Side-chain replacements in a nanobody against tRNA pseudouridine synthase B

The target was tRNA pseudouridine synthase B from the Bacteroidota/Chlorobiota group: MTLAKGKPFKPDWNGKGEILLVDKPEEWTSFDVVKKVRSLFRIGKIGHAGTLDPKATGLLILCTGPRTKSVTRFMELEKVYLGTMELGISTASFDMETPILARRSIEGVSEELLRSVMARFTGKQLQVPPMYSAAKFGGKPLYKFARRGRTVERATKEISVDLFDLVAFDPPRVQFAVRCSKGTYIRSLVHDVGTELGCGAVLTALRRTRIGSYDVRDAWTVDELITLKGRPAAA

The starting nanobody was: QLQLVESGGGLVQAGGSLRLSCTASGSTDRMGWFRQGPGKEREFVAVIFVGDGVTYYVDSVKGRFTISRDNAKNTLYLQMNSLKSEDTAVYYCAANAYEGGTNEVYWGKGTRVTVSS

Co-folded model of the target and the binder:
């Protein structure tokens, strides 16, 4: 039923369908992972349950056969992320995908101050999605549309951040953990922290470690899946 | 507990104008308007960030609606011009506030706007 590490790997891809836990590597799209797994195991119907950006890593849930009808259920679950932010810089996309707009001193930003600011963004809040996204529209990055005098529509929504903890304080880089509702933009959360601190901040790394009860520690890497199947040439 | 009280709804002819108000009982970080039309899900209309005054709008109201805030009165406004029948909805004020060690979203009870053709 769920194909996770430490359990027998006896898939029924097309009959009853499977839920496969994959640890997405950096620089792969979620679609690249789907294509690779589909080709490797010759799966008929397969999809993923919640996109990770190419720069992000971690838990990606794949559904096969009849299980592809369950995709929406996984997308509704809470998520846990480990992230890294860089203090003292701002970008239009709230990450490193667009040029740096400003640099500011981080002098005076202590661990204690950062913890207090992060606490202010724990709980329920209205969140504006990032103006720019790594996602594309018509094969072009969304920021190109903003240069033509109109931005793509942004919808403020209610989200919940149930946990927002400092993991490592090594300025200008800070590692954090966050547990949040569906549809939370970690880039926006980081931007809000940077704004409240007065120095700016951008998201520089992101790893999804959990979706509901599913944990990335139980997920197969792409290389491990290749090893399970044996190594077909260029497959 | 933060309270939000909307006012200013009513019946208006298409092409007309209306101004909604929302008074907050305490400090807020961001405030906004949402609306729910007949048989529809509640949707975002506009938001203002209290600290820096930055605003965002849903595309369908840009150029017609203006969100603003009077910080001294703790009052949010939505000036609605060139109203269309599609703008008919219950309009809800929402605010984001940090209270008692946690961040919360508060909602008003809503004010009804009806645009007749």
């Amino acid at each position: 039923m769920t194909l996770a590490k430490g359990k027998p790997f006896k898939p029924d891809w097309n009959g009853k369908g499977e839920i496969l836990l994959v640890d997405k590597p950096e620089e792969w799209t979620s679609f690249d992972v789907v294509k690779k797994v589909r080709s490797l195991f010759r799966i008929g119907k397969i999809g993923h349950a919640g996109t990770l950006d190419p720069k992000a890593t971690g838990l990606l849930i794949l559904c096969t056969g009849p299980r592809t009808k369950s995709v929406t259920r996984f997308m509704e679950l809470e998520k846990v992320y480990l992230g890294t932010m860089e203090l003292g810089i701002s970008t239009a996309s709230f990450d490193m995908e667009t040029p740096i707009l400003a640099r500011r001193s981080i002098e005076g930003v202590s661990e204690e101050l950062l913890r207090s600011v992060m606490a202010r963004f724990t709980g329920k809040q209205l969140q504006v999605p990032p103006m720019y996204s790594a996602a594309k529209f018509g094969g072009k990055p969304l920021y190109k549309f903003a240069r033509r005098g109109r931005t793509v529509e942004r919808a403020t929504k209610e989200i919940s951040v149930d946990l927002f903890d400092l993991v490592a304080f090594d300025p200008p880089r800070v590692q954090f953990a966050v547990r949040c509702s569906k549809g939370t933009y970690i880039r926006s959360l980081v931007h809000d922290v940077g704004t409240e601190l007065g120095c700016g901040a951008v998201l520089t790394a992101l790893r999804r470690t959990r979706i509901g009860s599913y944990d990335v520690r139980d997920a197969w890497t792409v290389d491990e899946l290749i090893t399970l199947k044996g190594r077909p040439a260029a497959a | 507990q933060l309270q939000l009280v909307e006012s200013g709804g009513g019946l208006v002819q298409a092409g007309g104008s209306l101004r909604l108000s929302c008074t907050a009982s305490g400090s807020t970080d961001r405030m906004g308007w949402f609306r729910q039309g007949p048989g529809k899900e509640r949707e975002f209309v506009a938001v203002i960030f209290v600290g820096d005054g930055v605003t965002y709008y849903v595309d369908s109201v840009k150029g017609r609606f203006t969100i603003s805030r009077d910080n001294a009165k703790n009052t949010l406004y939505l000036q609605m011009n060139s109203l269309k029948s599609e703008d008919t909805a219950v309009y809800y004020c929402a605010a984001n506030a940090y209270e008692g060690g946690t961040n919360e979203v508060y909602w008003g009870k809503g004010t009804r706007v009806t645009v007749s053709s």

The site centred on the target's T122 to V128 loop, flanked by a loop around T156 and by helical residues such as R120 and D192. Residues are numbered sequentially along each chain, without antibody conventions. Every structure and outcome here, however plausible, was computed rather than measured. Each variant was made from, and compared with, the best design so far, called the template.

We begin with G51R, at a binder glycine with no steady target contact. Predicted affinity rose, and the replacement was kept. The arginine lay against target E196 and formed a salt bridge, so a positive charge near this acid probably helped.

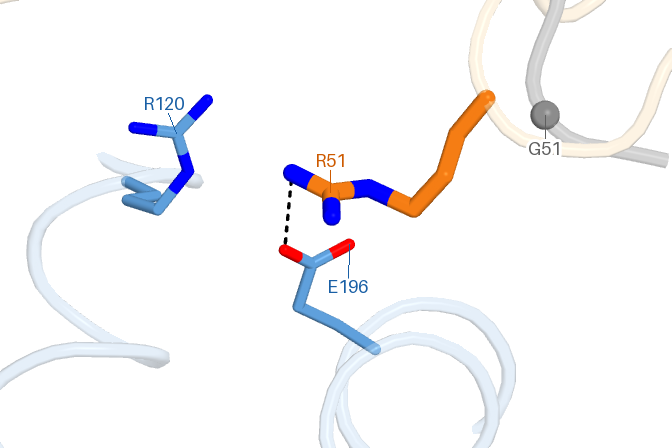
G51R near target R120 and E196, with the old residue gray, the new one orange and the target's residues blue. Throughout, dashed lines are the polar contacts of just the one model drawn; a bond that most other predictions lack is treated as absent in the text.

T102I replaced a threonine that only grazed target T122 and G123. Predicted binding was about unchanged, and the template stayed. Isoleucine found no steady contact, suggesting that its extra hydrocarbon had little to cover.

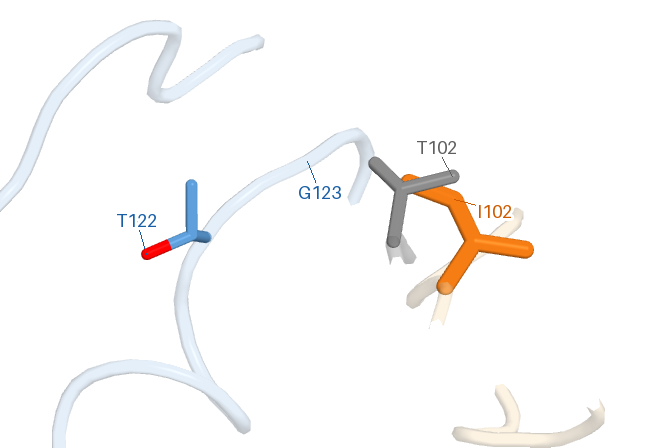
T102I beside target T122 and G123.

D29P/Y98L replaced an aspartate salt-bridged to target R120 and a tyrosine resting on A119 and R120. The pair was modelled as a far worse binder and was dropped. No reliable pose emerged. Proline removes the charge and leucine the ring, which may have loosened the hold on R120, but neither was tried alone.

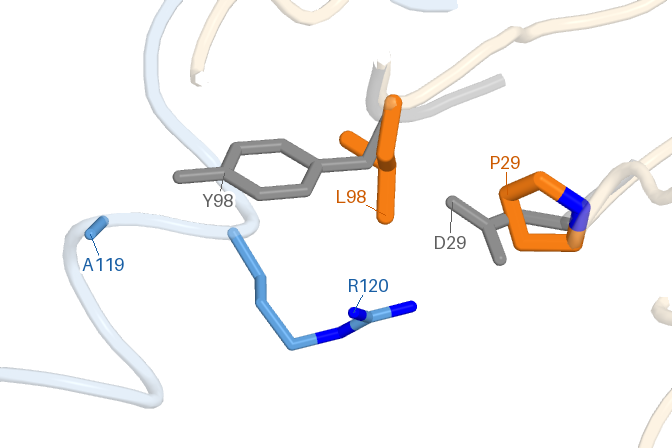
D29P/Y98L laid onto the template's pose, with target A119 and R120.

T102D returned to the threonine at the edge of target T122 and G123. Predicted affinity fell sharply, so threonine stayed. The variant could not be placed with confidence. Since isoleucine was tolerated, the trouble may have been a negative charge near the loop's backbone oxygens.

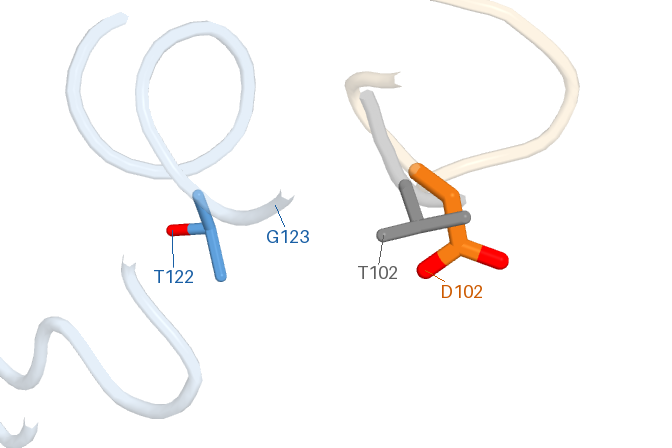
T102D beside target T122 and G123.

T102S/V105S changed that same threonine along with a valine nestled against target K124, Q125, L126 and E158. Computed binding weakened greatly relative to the template, and neither serine was kept. The pose was uncertain, leaving the loss of valine's packing as only one possible cause.

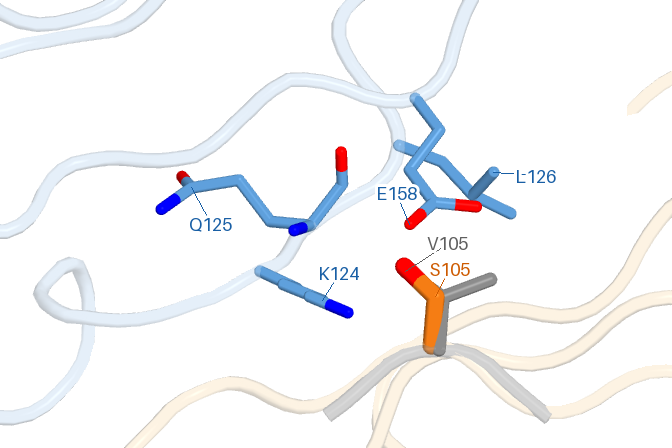
V105S laid onto the template's pose, with target K124, Q125, L126 and E158.

V47Q/A95I altered two marginal contacts, the valine's with target V128 and T156 and the alanine's with L126. This variant was expected to bind far worse and was set aside. It had no dependable pose. Both new side chains are larger, so either might have crowded the interface or the nanobody itself.

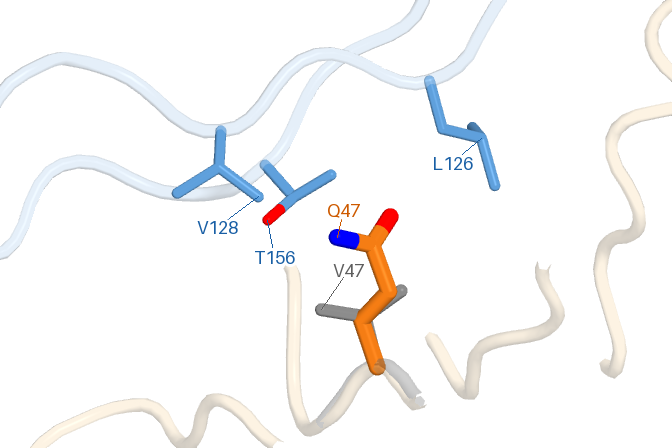
V47Q laid onto the template's pose, with target L126, V128 and T156.

N103Y replaced an asparagine that sat against target G123, hydrogen-bonded to the backbone of R120 and T122, and paired its own backbone with T122 and K124. The predicted loss of affinity was large, and asparagine remained. No trustworthy complex formed, perhaps because a bulky ring could not fit where the two backbones met.

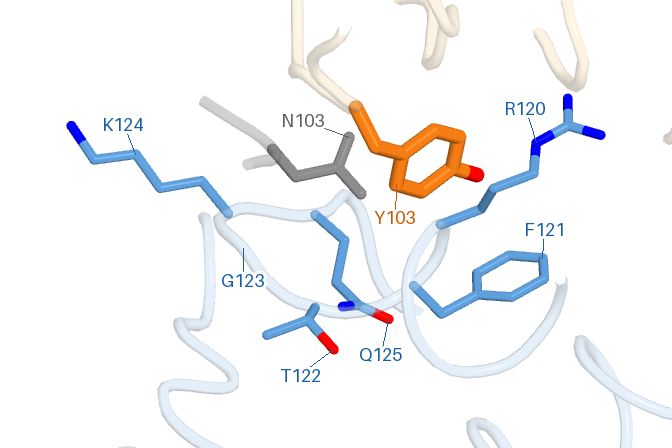
N103Y beside the target stretch from R120 to Q125.

Y56M/N103Y combined that replacement with one at a tyrosine lying on target V128. Modelled binding was again much weaker than the template's, and both were discarded. The pose was unresolved. N103Y had done comparable harm alone, so this said little about methionine.

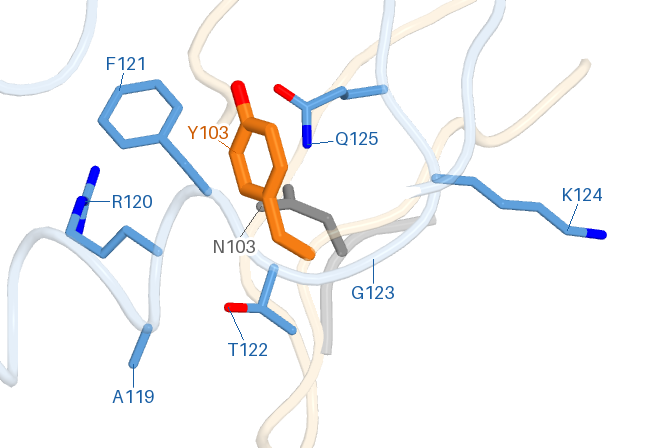
N103Y in the double variant, with target A119 to Q125.

D52F/Y98F replaced an aspartate that brushed target T195 and the tyrosine on A119 and R120. This was predicted to be a better binder and became the template. F52 settled against target G198, while F98 kept the tyrosine's contacts. The pose also shifted: binder R42 paired backbones with target T156, and binder F49 reached D192. Binder R30 gave up its salt bridge to target D192 and its hydrogen bond to L126, and came to rest on F121. Removing an acid near target E196 may have helped, but the credit could not be divided between the replacements.

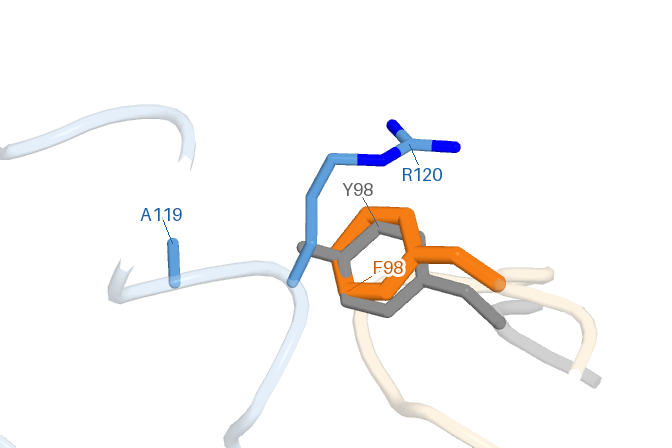
Y98F beside target A119 and R120.

R30A shortened the arginine now leaning on target F121. Predicted affinity dropped steeply, and arginine was retained. Alanine scarcely reached target L126, and the pose moved, breaking the backbone bond between binder R42 and target T156, although binder R51 regained its salt bridge to E196. The long side chain probably helped set the nanobody's orientation.

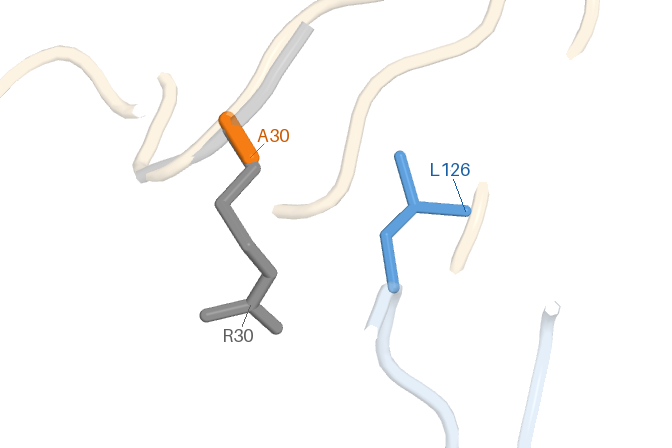
R30A near target L126, with the old binder laid onto the new pose.

E104Q swapped an acid for an amide at a position in faint contact with target K124. Computed binding improved greatly, and this variant became the template. Glutamine touched K124 just as lightly, so the contacts did not explain the gain.

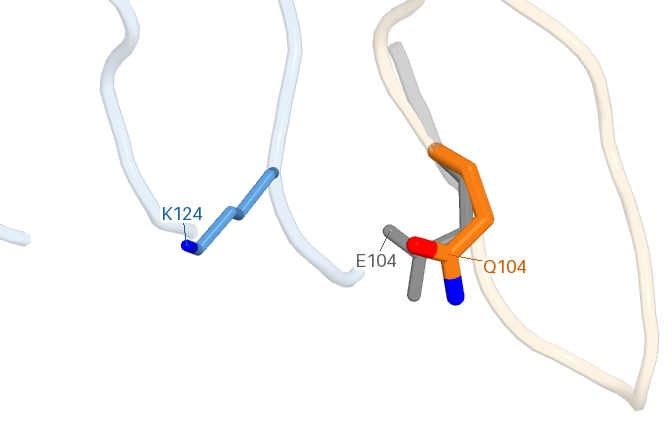
E104Q beside target K124.

R51S revisited the arginine introduced earlier, which by now only skimmed target E196. The prediction was a far worse binder, so arginine stayed. Serine did hydrogen-bond to E196, but the pose shifted: binder F49 and Y56 left target V128, and binder F44 moved from P129 to V128. The new bonds apparently could not make up for the disturbed aromatic packing or the missing positive charge.

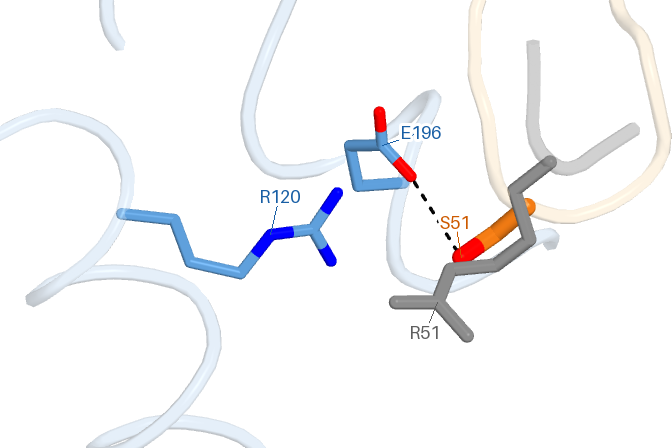
R51S near target R120 and E196.

F49R/Y56L replaced two rings. F49 covered target V128, D192 and T195, while Y56 lay against V128, H191 and T195 and hydrogen-bonded to the latter two. Predicted affinity suffered a large loss, and both rings were kept. No convincing pose was found. Losing aromatic cover over V128 and T195 was a likely cause, though neither replacement was isolated.

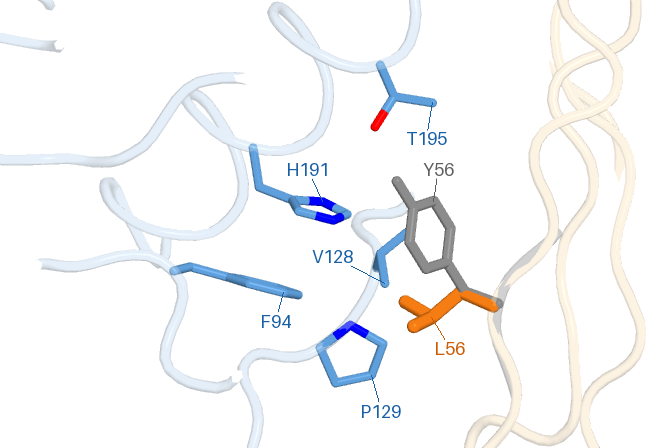
Y56L laid onto the template's pose, with target V128, P129, H191 and T195.

V105S changed only the valine against target K124, Q125, L126 and E158. Modelled binding weakened relative to the template, and valine stayed. Serine still touched Q125 and L126 and hydrogen-bonded to E158, but binder W107 lost its own bond to that glutamate. The variant seemed to trade one hydrogen bond for another while giving up nonpolar contact.

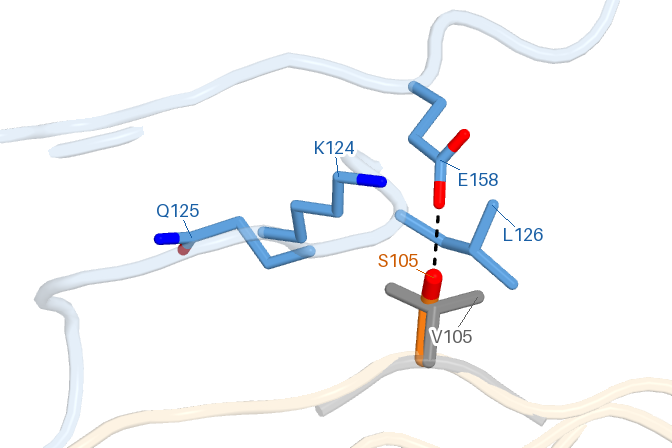
V105S among target K124, Q125, L126 and E158.

The best design overall carried G51R/D52F/Y98F/E104Q and was predicted to bind far better than the start, with a confidently modelled interface. Its sequence was: QLQLVESGGGLVQAGGSLRLSCTASGSTDRMGWFRQGPGKEREFVAVIFVRFGVTYYVDSVKGRFTISRDNAKNTLYLQMNSLKSEDTAVYYCAANAFEGGTNQVYWGKGTRVTVSS

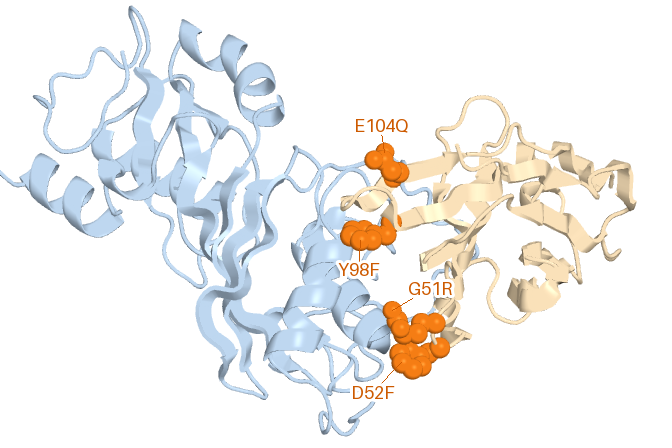
The whole final complex, with the target pale blue, the binder pale orange and the side chains that differ from the start as orange spheres.

So what did this target want from a binder? Along its central loop, the predictions favored a compact asparagine at binder position 103, pairing backbones with target T122 and K124, and a nonpolar valine at 105. They favored aromatic rings at binder 49 and 56 over target V128 and T195, and an acid at 29 with a ring at 98 around target R120, though these were tested only in pairs. They also favored long, positive arginines at binder 30 and 51, neutral glutamine at 104, and phenylalanine at 52 when introduced together with F98.

The predictions argued against a negative charge at binder 102, a bulky ring at 103, short side chains at 30 and 51, serine at 105, and the V47Q/A95I pair. A new hydrogen bond was no assurance of better predicted binding when packing was lost along with it.